Side-chain substitutions in a minibinder against CheD

The target was the chemotaxis protein CheD from Pseudomonadota.

Target sequence: MQPMILEPLGPLHTLHPGDVVCAERGDRFETLLGSCVAIVLTDPRRTVGAMCHIVHASRAVAGVAETGAYAEVALDTMYALLRARGIEPTQCLAYVYGGGNMFPSLFTTAHVGERNARWALDALAQDGVQVLFHDLGGQRYRRLSWTVGPEAPQVTAVPI

Starting binder sequence: MKIKIKNKYKKLKEENVNDKYRLYKVVDEDGILHIRLYATDDEYVIIDLFSAPDSKEIDKIFKKVIKELKKR

Predicted starting complex, target first:
């Protein structure tokens, strides 16, 4: 029994729409995703992790000029927080979740969830950030949890 | 470190669909409208269901989502 020692869990960070967090190994992140998308970034040694909760992509996807690009600003903020810790974003690994459509009969095409998901994958590819895994779209909202470290994020799909 | 991107929302409409769900129409600082679901019995769950710049589209969808949620 002594060799099976459970390490204490770090602080829990609950992300709401528009939040960006960056923290060290052992810290925990949780968020809920309907049509929104979460991007998780971590260094290969899993010493630092960042997460953002993207509400909507740029105005180009929405078809309206806007004064702020929440998705671009959120991603750039994650990059800045990682760089402040000596971690170059292009060396990071990414996980991407969300972009659901809980009422598909009401939306046949062009749902904001699909646009958010497409934006996130395209932005990371354009920036040269490797995506290890994604779980996007579908008729569900997601409860996402992650402990900064070697394990991948955990997702529980929740029907409405 | 947690940073909140400029993301304040103003509530425009609220509908108590049943004991379990409440639906909100909100607008963000950039004028984008959102339909948000609030589940009062599940850790104060708040999720975005849909967003668009067009108020007519949002209002139409808002009514349809209410009808769908009442089936649950």
């Amino acid at each position: 029994m002594q060799p099976m020692i459970l390490e204490p869990l770090g602080p829990l960070h609950t992300l709401h729409p528009g939040d960006v967090v960056c923290a060290e190994r052992g810290d925990r992140f949780e968020t809920l995703l309907g049509s929104c998308v979460a991007i998780v970034l971590t260094d290969p040694r899993r010493t630092v992790g960042a997460m953002c909760h993207i509400v909507h992509a740029s105005r180009a996807v929405a078809g309206v000029a806007e004064t702020g690009a929440y998705a671009e600003v959120a991603l750039d903020t994650m990059y800045a927080l990682l760089r402040a810790r000596g971690i170059e974003p292009t060396q990071c690994l990414a996980y991407v979740y969300g972009g659901g459509n809980m009422f598909p009969s009401l939306f046949t095409t062009a749902h904001v969830g699909e646009r958010n998901a497409r934006w996130a994958l395209d932005a990371l590819a354009q920036d040269g950030v490797q995506v290890l895994f994604h779980d996007l779209g579908g008729q569900r909202y997601r409860r996402l949890s992650w402990t900064v470290g070697p394990e991948a994020p955990q997702v529980t799909a929740v029907p409405i | 470190m947690k940073i909140k991107i400029k993301n304040k929302y103003k509530k425009l409409k609220e509908e108590n669909v049943n004991d379990k769900y409440r639906l909100y129409k909100v607008v963000d600082e950039d004028g984008i409208l959102h339909i948000r679901l609030y589940a009062t019995d599940d850790e104060y769950v708040i999720i975005d269901l849909f967003s668009a710049p067009d108020s007519k589209e949002i209002d139409k969808i808002f009514k349809k989502v209410i009808k769908e949620l009442k089936k649950r």

All structures and changes in binding described here were computational predictions, and none was checked by experiment.

The first variant was Ile3Asp + Asn7Leu + Glu43Gln. Binder Ile3 lay against target Thr77 and Leu81, Asn7 met target Gly18 and Tyr70, and Glu43 had no stable partner. Predicted binding was essentially unchanged, so the starting design remained the incumbent, the best design so far. Asp3 lost the isoleucine's packing, Leu7 retained target Gly18, and Gln43 grazed target Arg143. The contacts did not explain why the losses cost so little.

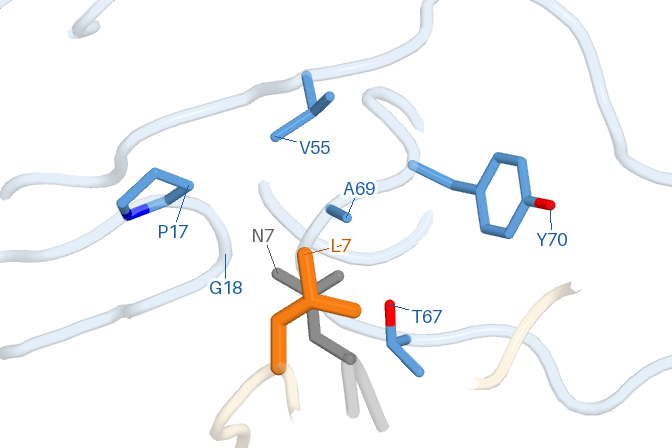
Asn7Leu near target Gly18 and Tyr70, with the old side chain gray, the new one orange and target residues blue. In every panel, a dashed line is a polar contact in that particular model; some don't hold up in repeat predictions, and the text doesn't count them.

Lys64Trp replaced a helix lysine that rested on target Leu106. Predicted affinity decreased. The tryptophan reached both Phe103 and Leu106 of the target, so the wider hydrophobic contact was perhaps outweighed by its bulk or the loss of charge.

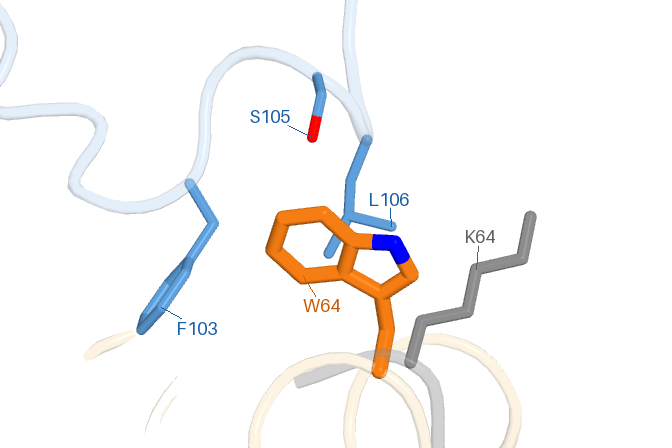
Lys64Trp beside target Phe103 and Leu106.

In His34Met + Phe50Leu, the original histidine brushed target Val55 and His56, while the phenylalanine lay against target Phe107 and His111. Predicted binding stayed about level, and the incumbent was retained. The binder shifted, leaving Met34 just touching target His56 and Leu50 just touching target Val112. New packing elsewhere may have offset the lost aromatic contacts.

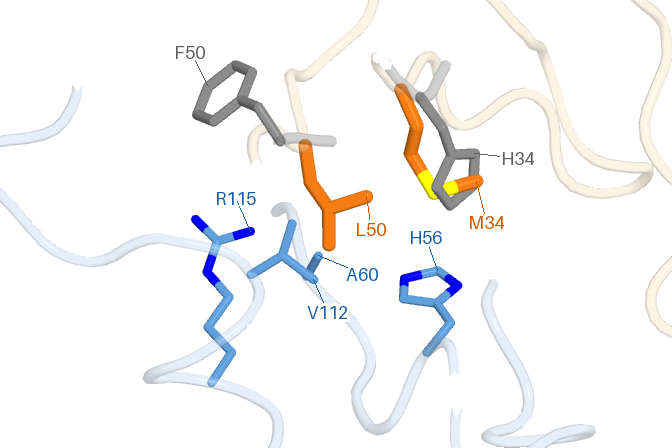
His34Met + Phe50Leu near target His56 and Val112, with the old binder superimposed on the new pose.

Tyr44Asp + Asp48Asn changed a loop tyrosine without a steady partner and a strand aspartate that touched target Cys36 and hydrogen-bonded through its backbone to target Ser35. Predicted binding was stronger, and this variant became the incumbent. Asn48 preserved those contacts and added a side-chain hydrogen bond to target Ser35, while Asp44 only grazed target Leu32. An amide can donate as well as accept hydrogen bonds, which may suit this site, although neither substitution was tested alone.

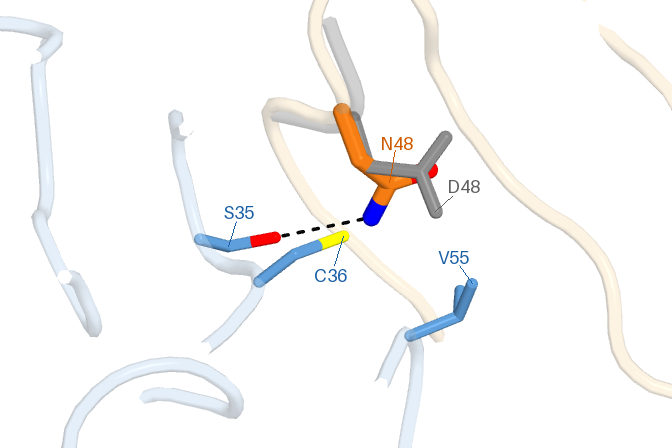
Asp48Asn beside target Ser35 and Cys36.

Tyr21Ser + Leu49Phe + Leu69Val altered three packing residues. Tyr21 contacted target Ile160, Leu49 met target Met102 and Phe103 and bonded through its backbone to target His111, and Leu69 also met target Phe103. Predicted affinity decreased sharply. The binder could not be placed reliably, leaving no new contacts to interpret. Reshaping three residues on one hydrophobic surface may have spoiled the fit.

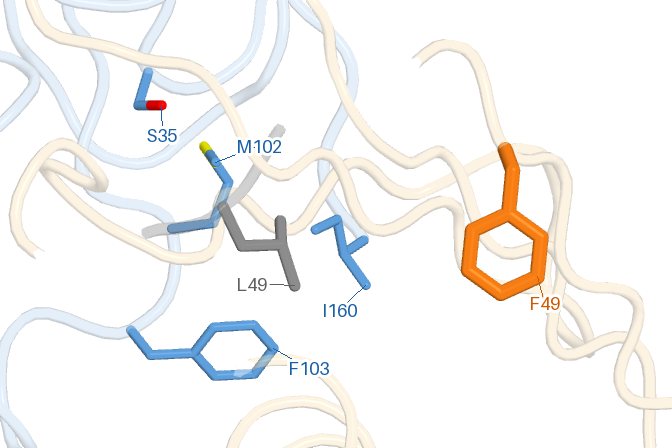
Leu49Phe near target Met102 and Phe103, with the variant superimposed on the earlier pose.

Leu69Pro changed only the helix leucine that touched target Phe103. The result was weaker predicted binding. Pro69 made no lasting contact, and binder Glu68 also lost its hold on that ring. Proline lacks a backbone amide hydrogen and probably disturbed the end of the helix.

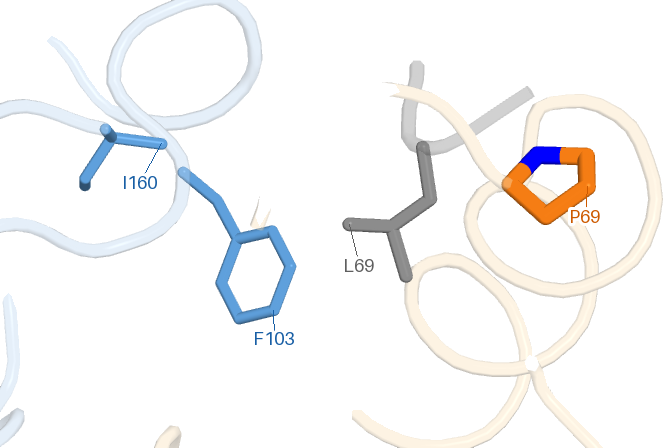
Leu69Pro near target Phe103 and Ile160.

Val45Tyr enlarged a loop residue lying against target Leu32 and Tyr141. Predicted affinity increased, and the substitution was carried forward. Tyr45 stayed on target Leu32, while binder Asp44 gained packing with target Thr14 and a hydrogen bond to target His16. Binder Leu49 exchanged target Met102 and Phe103 for Tyr141. The benefit may therefore have come from reseating the neighboring residues.

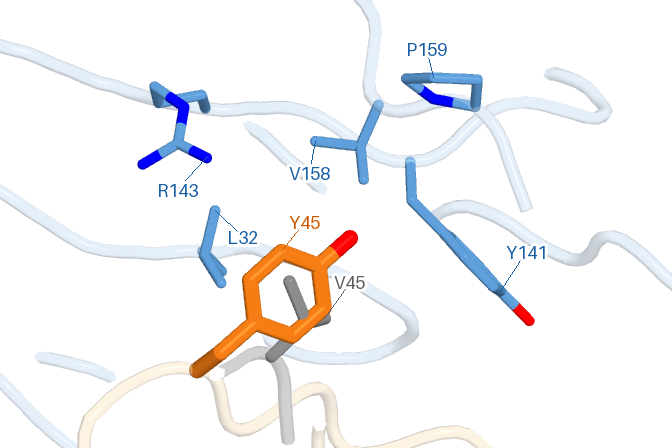
Val45Tyr among target Leu32, Tyr141, Val158 and Pro159.

Next came Ile5Met + Glu43Leu + Phe50Met. Binder Ile5 shared a backbone hydrogen bond with target Val20, Glu43 brushed target His16, and Phe50 contacted target Phe107 and His111. Binding was predicted to be weaker than the incumbent's. Met5 traded its backbone bond for contact with target Thr67, Leu43 found no partner, and Met50 kept only target Phe107. Lost strand pairing or lost aromatic packing could have been responsible.

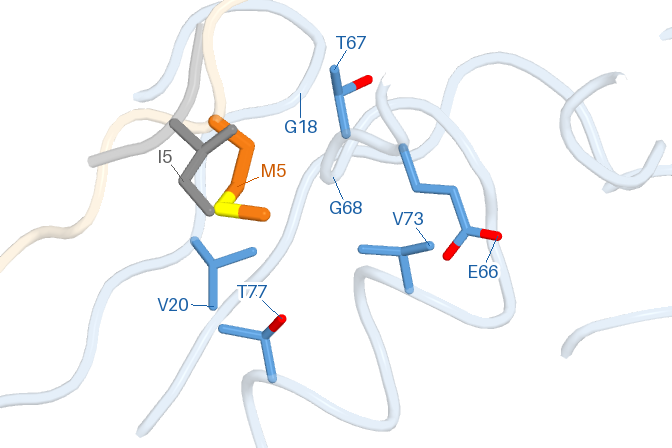
Ile5Met near target Val20 and Thr67, with the old binder superimposed on the new pose.

Ile5Met + Asp28Asn + Asp30Asn again replaced the isoleucine paired with target Val20, and neutralized two aspartates. Asp28 had grazed target His56 and Ala69, while Asp30, in a loop, touched target Glu66 and hydrogen-bonded to target Thr67. Predicted affinity hardly moved, and the incumbent stood. Met5 again met target Thr67, both asparagines bonded to target Tyr70, and Asn28 also bonded to target His56. The new hydrogen bonds may have balanced those lost.

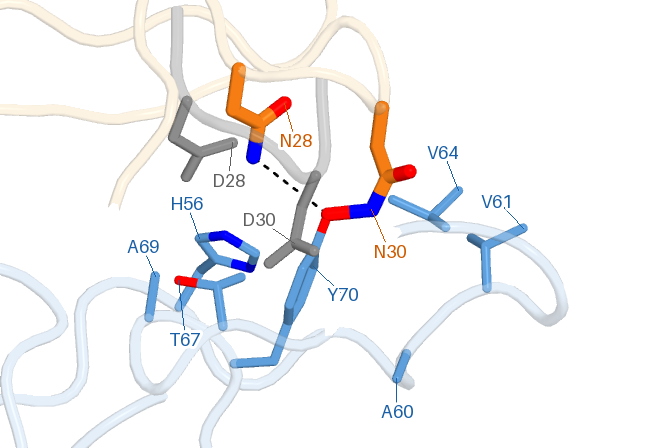
Asp28Asn + Asp30Asn near target His56, Thr67 and Tyr70.

Arg36Leu replaced a strand arginine that lay against target Pro17. Predicted binding was much weaker. Leu36 had no stable target contact, and the binder's first two residues lost contacts too. Although leucine is more hydrophobic, it probably lacked the reach of arginine, whose charge may also have mattered.

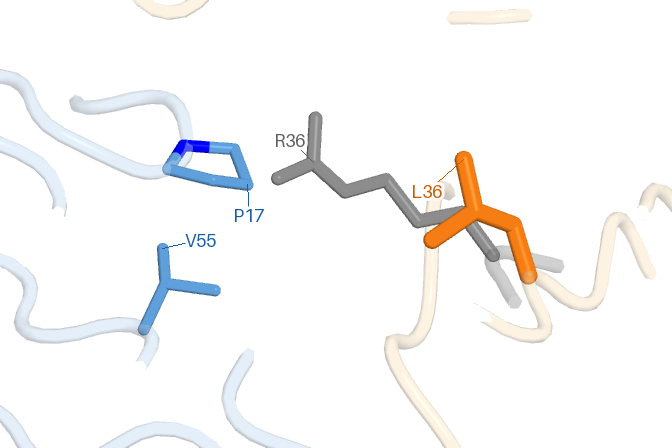
Arg36Leu near target Pro17 and Val55.

Glu43Ile + Ser51Gln changed two lightly engaged residues, the loop glutamate near target His16 and the strand serine near target Val55 and Val112. A large decrease in predicted affinity followed. Ile43 had no steady partner, but Gln51 hydrogen-bonded to target His56 and the Val55 backbone and pressed against target Val112. Contacts at the binder's amino terminus disappeared, suggesting that the local gains came at a cost to the overall fit.

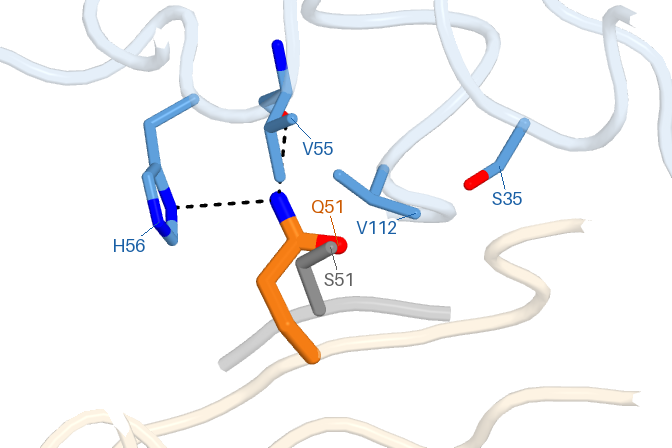
Ser51Gln among target Ser35, Val55, His56 and Val112.

Asn7Trp replaced a loop residue that touched target Gly18 and hydrogen-bonded to target Asp19 and Thr67. Predicted binding weakened. The indole settled against target Tyr70 without those bonds, and binder Ile3 and Ile5 lost their backbone pairing with target Cys22 and Val20. The large ring may have pulled the adjoining strand out of position.

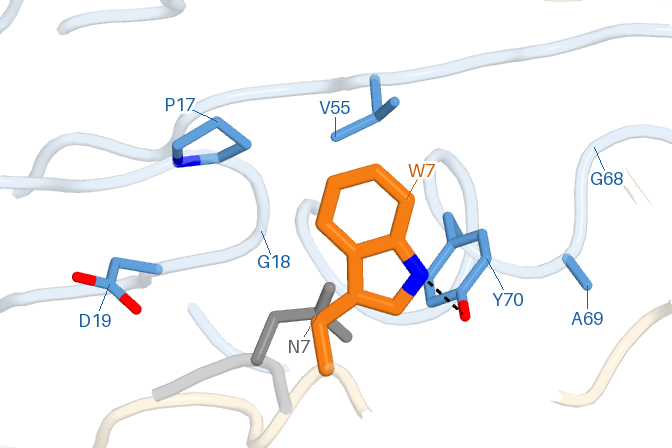
Asn7Trp near target Gly18, Asp19 and Tyr70.

Met1Tyr + Lys4Leu + Leu49Gly involved two separate regions. The Met1 backbone bonded to target Glu24 and Arg85, Lys4 engaged target Thr14 and Val21, and Leu49 contacted target His111 and Tyr141. Predicted affinity decreased greatly. In a shifted pose, Tyr1 met target Cys22 and Leu81, Leu4 scarcely reached target Asp19, and the Gly49 backbone bonded to target Ser35. Glycine may have loosened its strand, but its effect could not be separated from the others.

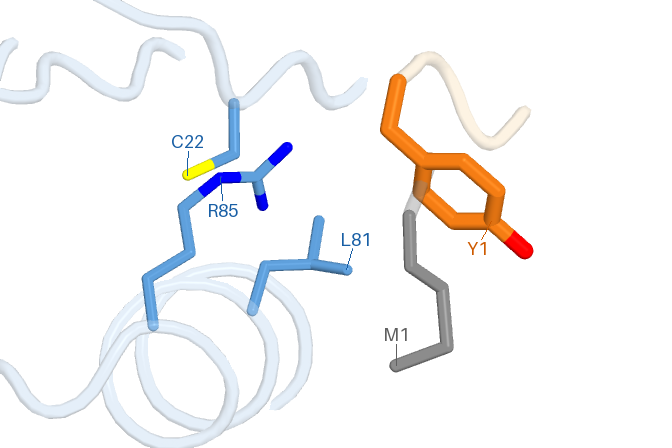
Met1Tyr near target Cys22, Leu81 and Arg85, with the old binder superimposed on the new pose.

In Asp44Trp + Ile46Thr + Leu69Glu, the aspartate had engaged target Thr14 and His16, the isoleucine target His16 and Pro17, and the leucine target Phe103. This variant had far weaker predicted binding. Trp44 made no steady contact and Thr46 only brushed target Leu32, while Glu69 remained against target Phe103. Plausible causes were the loss of contact around target His16 and a charge placed beside a nonpolar ring.

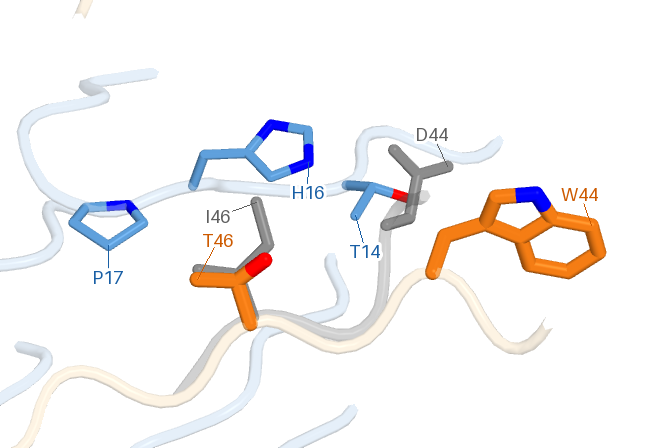
Asp44Trp + Ile46Thr near target Thr14, His16 and Pro17.

Asp30Asn + Leu37Phe + Lys64Ile changed residues that contacted, respectively, target Glu66 and Thr67, target Ile160, and target Leu106. Predicted affinity decreased markedly. Asn30 moved to target Val64, Ala65 and Tyr70, Phe37 had no stable partner, and Ile64 stayed on target Leu106. Because Asp30Asn had appeared in a neutral variant, the other two substitutions seemed the likelier causes.

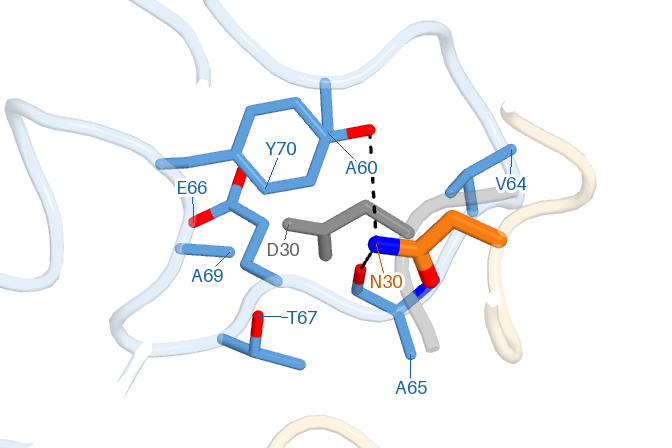
Asp30Asn near target Val64, Ala65, Thr67 and Tyr70.

Ile46Ala shortened the strand residue that covered target His16 and Pro17. Predicted binding became much weaker. Ala46 merely grazed target Leu32, and binder Asp44 lost its hydrogen bond to target His16. The isoleucine probably both filled this site and steadied the adjacent loop, consistent with the earlier variant containing the smaller Thr46.

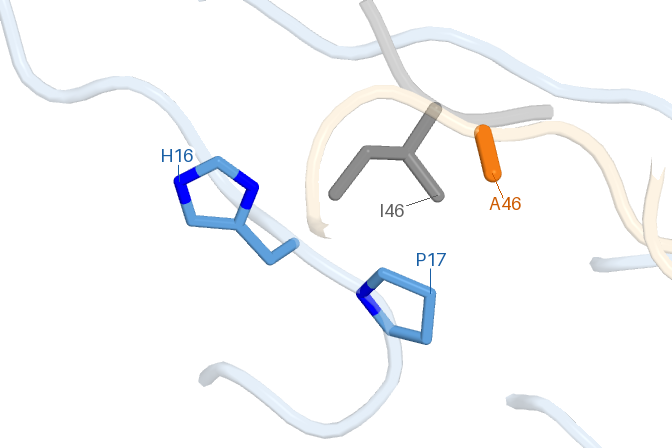
Ile46Ala beside target His16 and Pro17.

Leu37Asp + Asp44Asn + Arg72Gln replaced the leucine on target Ile160, the aspartate at target Thr14 and His16, and a terminal arginine loosely touching target Met102, Phe103 and Ile160. There was a steep decrease in predicted affinity. Asp37 hydrogen-bonded to target Tyr141, Asn44 bonded to target His16 through its backbone, and Gln72 brushed target Ile160. As with Phe37, the packing supplied by Leu37 vanished, which may have contributed in both variants.

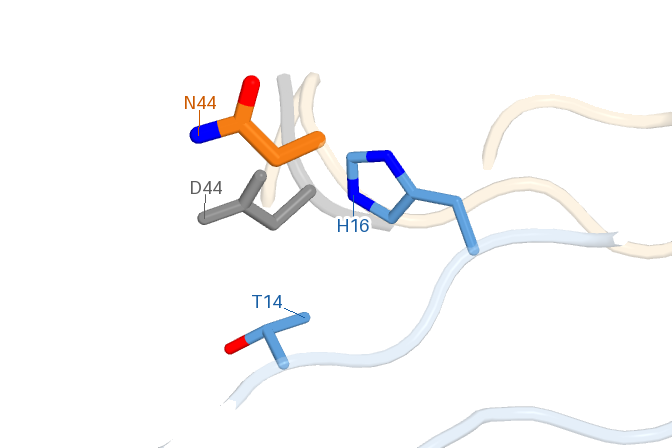
Asp44Asn beside target Thr14 and His16.

In Glu43Ser + Tyr45Thr + Ser51Gln, the tyrosine had rested on target Leu32, while the glutamate lightly touched target His16 and the serine target Val55 and Val112. Binding was predicted to be far weaker. Ser43 had no steady partner, Thr45 kept target Leu32, and Gln51 engaged target Val55 and Val112. The binder's first strand lost its backbone pairing with the target. Both Gln51 variants thus disturbed that strand, although removing Tyr45 may also have mattered here.

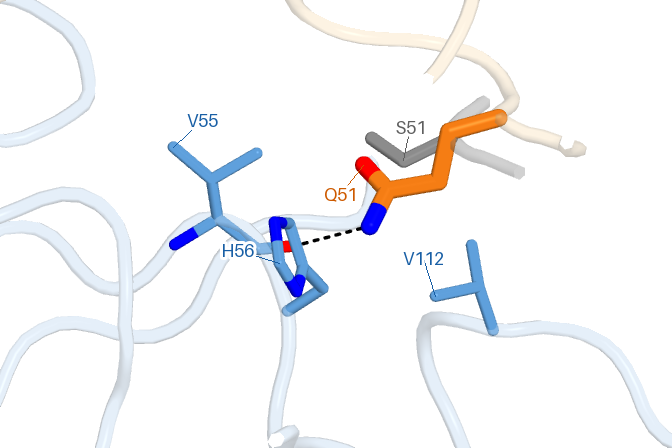
Ser51Gln near target Val55, His56 and Val112.

Phe50Thr + Val65Ile + Arg72Met changed the strand phenylalanine on target Phe107 and His111, a helix valine on target Phe103, and the arginine loosely touching target Met102, Phe103 and Ile160. Predicted affinity increased, making this variant the incumbent. Thr50 retained target Phe107 and hydrogen-bonded to target His111, Ile65 stayed on target Phe103, and Met72 settled against target Met102. Binder Lys4 also gained a salt bridge to target Asp19. A polar partner for the histidine and fuller hydrophobic packing may both have helped, but no substitution was isolated.

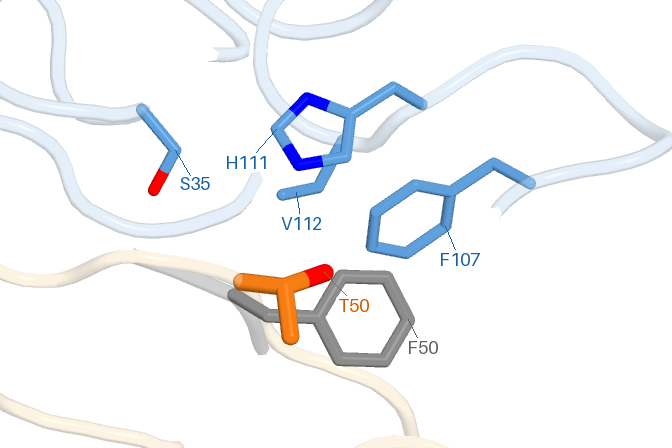
Phe50Thr beside target Phe107 and His111.

This was the best design overall, with much stronger predicted binding than the starting binder. It carried Tyr44Asp + Val45Tyr + Asp48Asn + Phe50Thr + Val65Ile + Arg72Met.

Final binder sequence: MKIKIKNKYKKLKEENVNDKYRLYKVVDEDGILHIRLYATDDEDYIINLTSAPDSKEIDKIFKKIIKELKKM

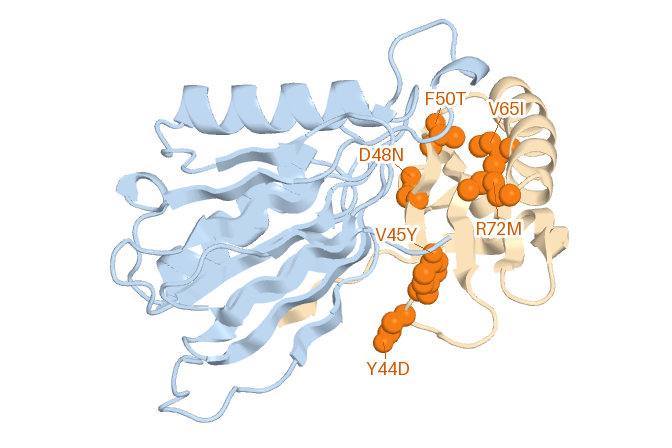
The final complex, with the target pale blue, the binder pale orange and side chains that differ from the start as orange spheres.

Taken together, the predictions favored an interface centered on binder residues 44 to 50. Single substitutions gave the clearest support for a bulky hydrophobic Ile46 over target His16 and Pro17, a long Arg36 reaching the same proline, and an aromatic Tyr45 at target Leu32. Combined substitutions supported hydrogen-bonding side chains around them: Asp44 for target His16, Asn48 for target Ser35 and Thr50 for target His111. They also favored nonpolar side chains against the target's hydrophobic surface, with binder Ile65 and Leu69 on target Phe103, Met72 on target Met102 and Leu37 on target Ile160.

The predictions disfavored shortening binder residues 36 or 46, putting proline at 69, and introducing tryptophan at 7 or 64. Glutamine at 51 was also suspect, though never tested alone. Many variants with weaker predicted binding lost contacts along the binder's amino-terminal segment, so a new local contact was best judged alongside what it displaced elsewhere.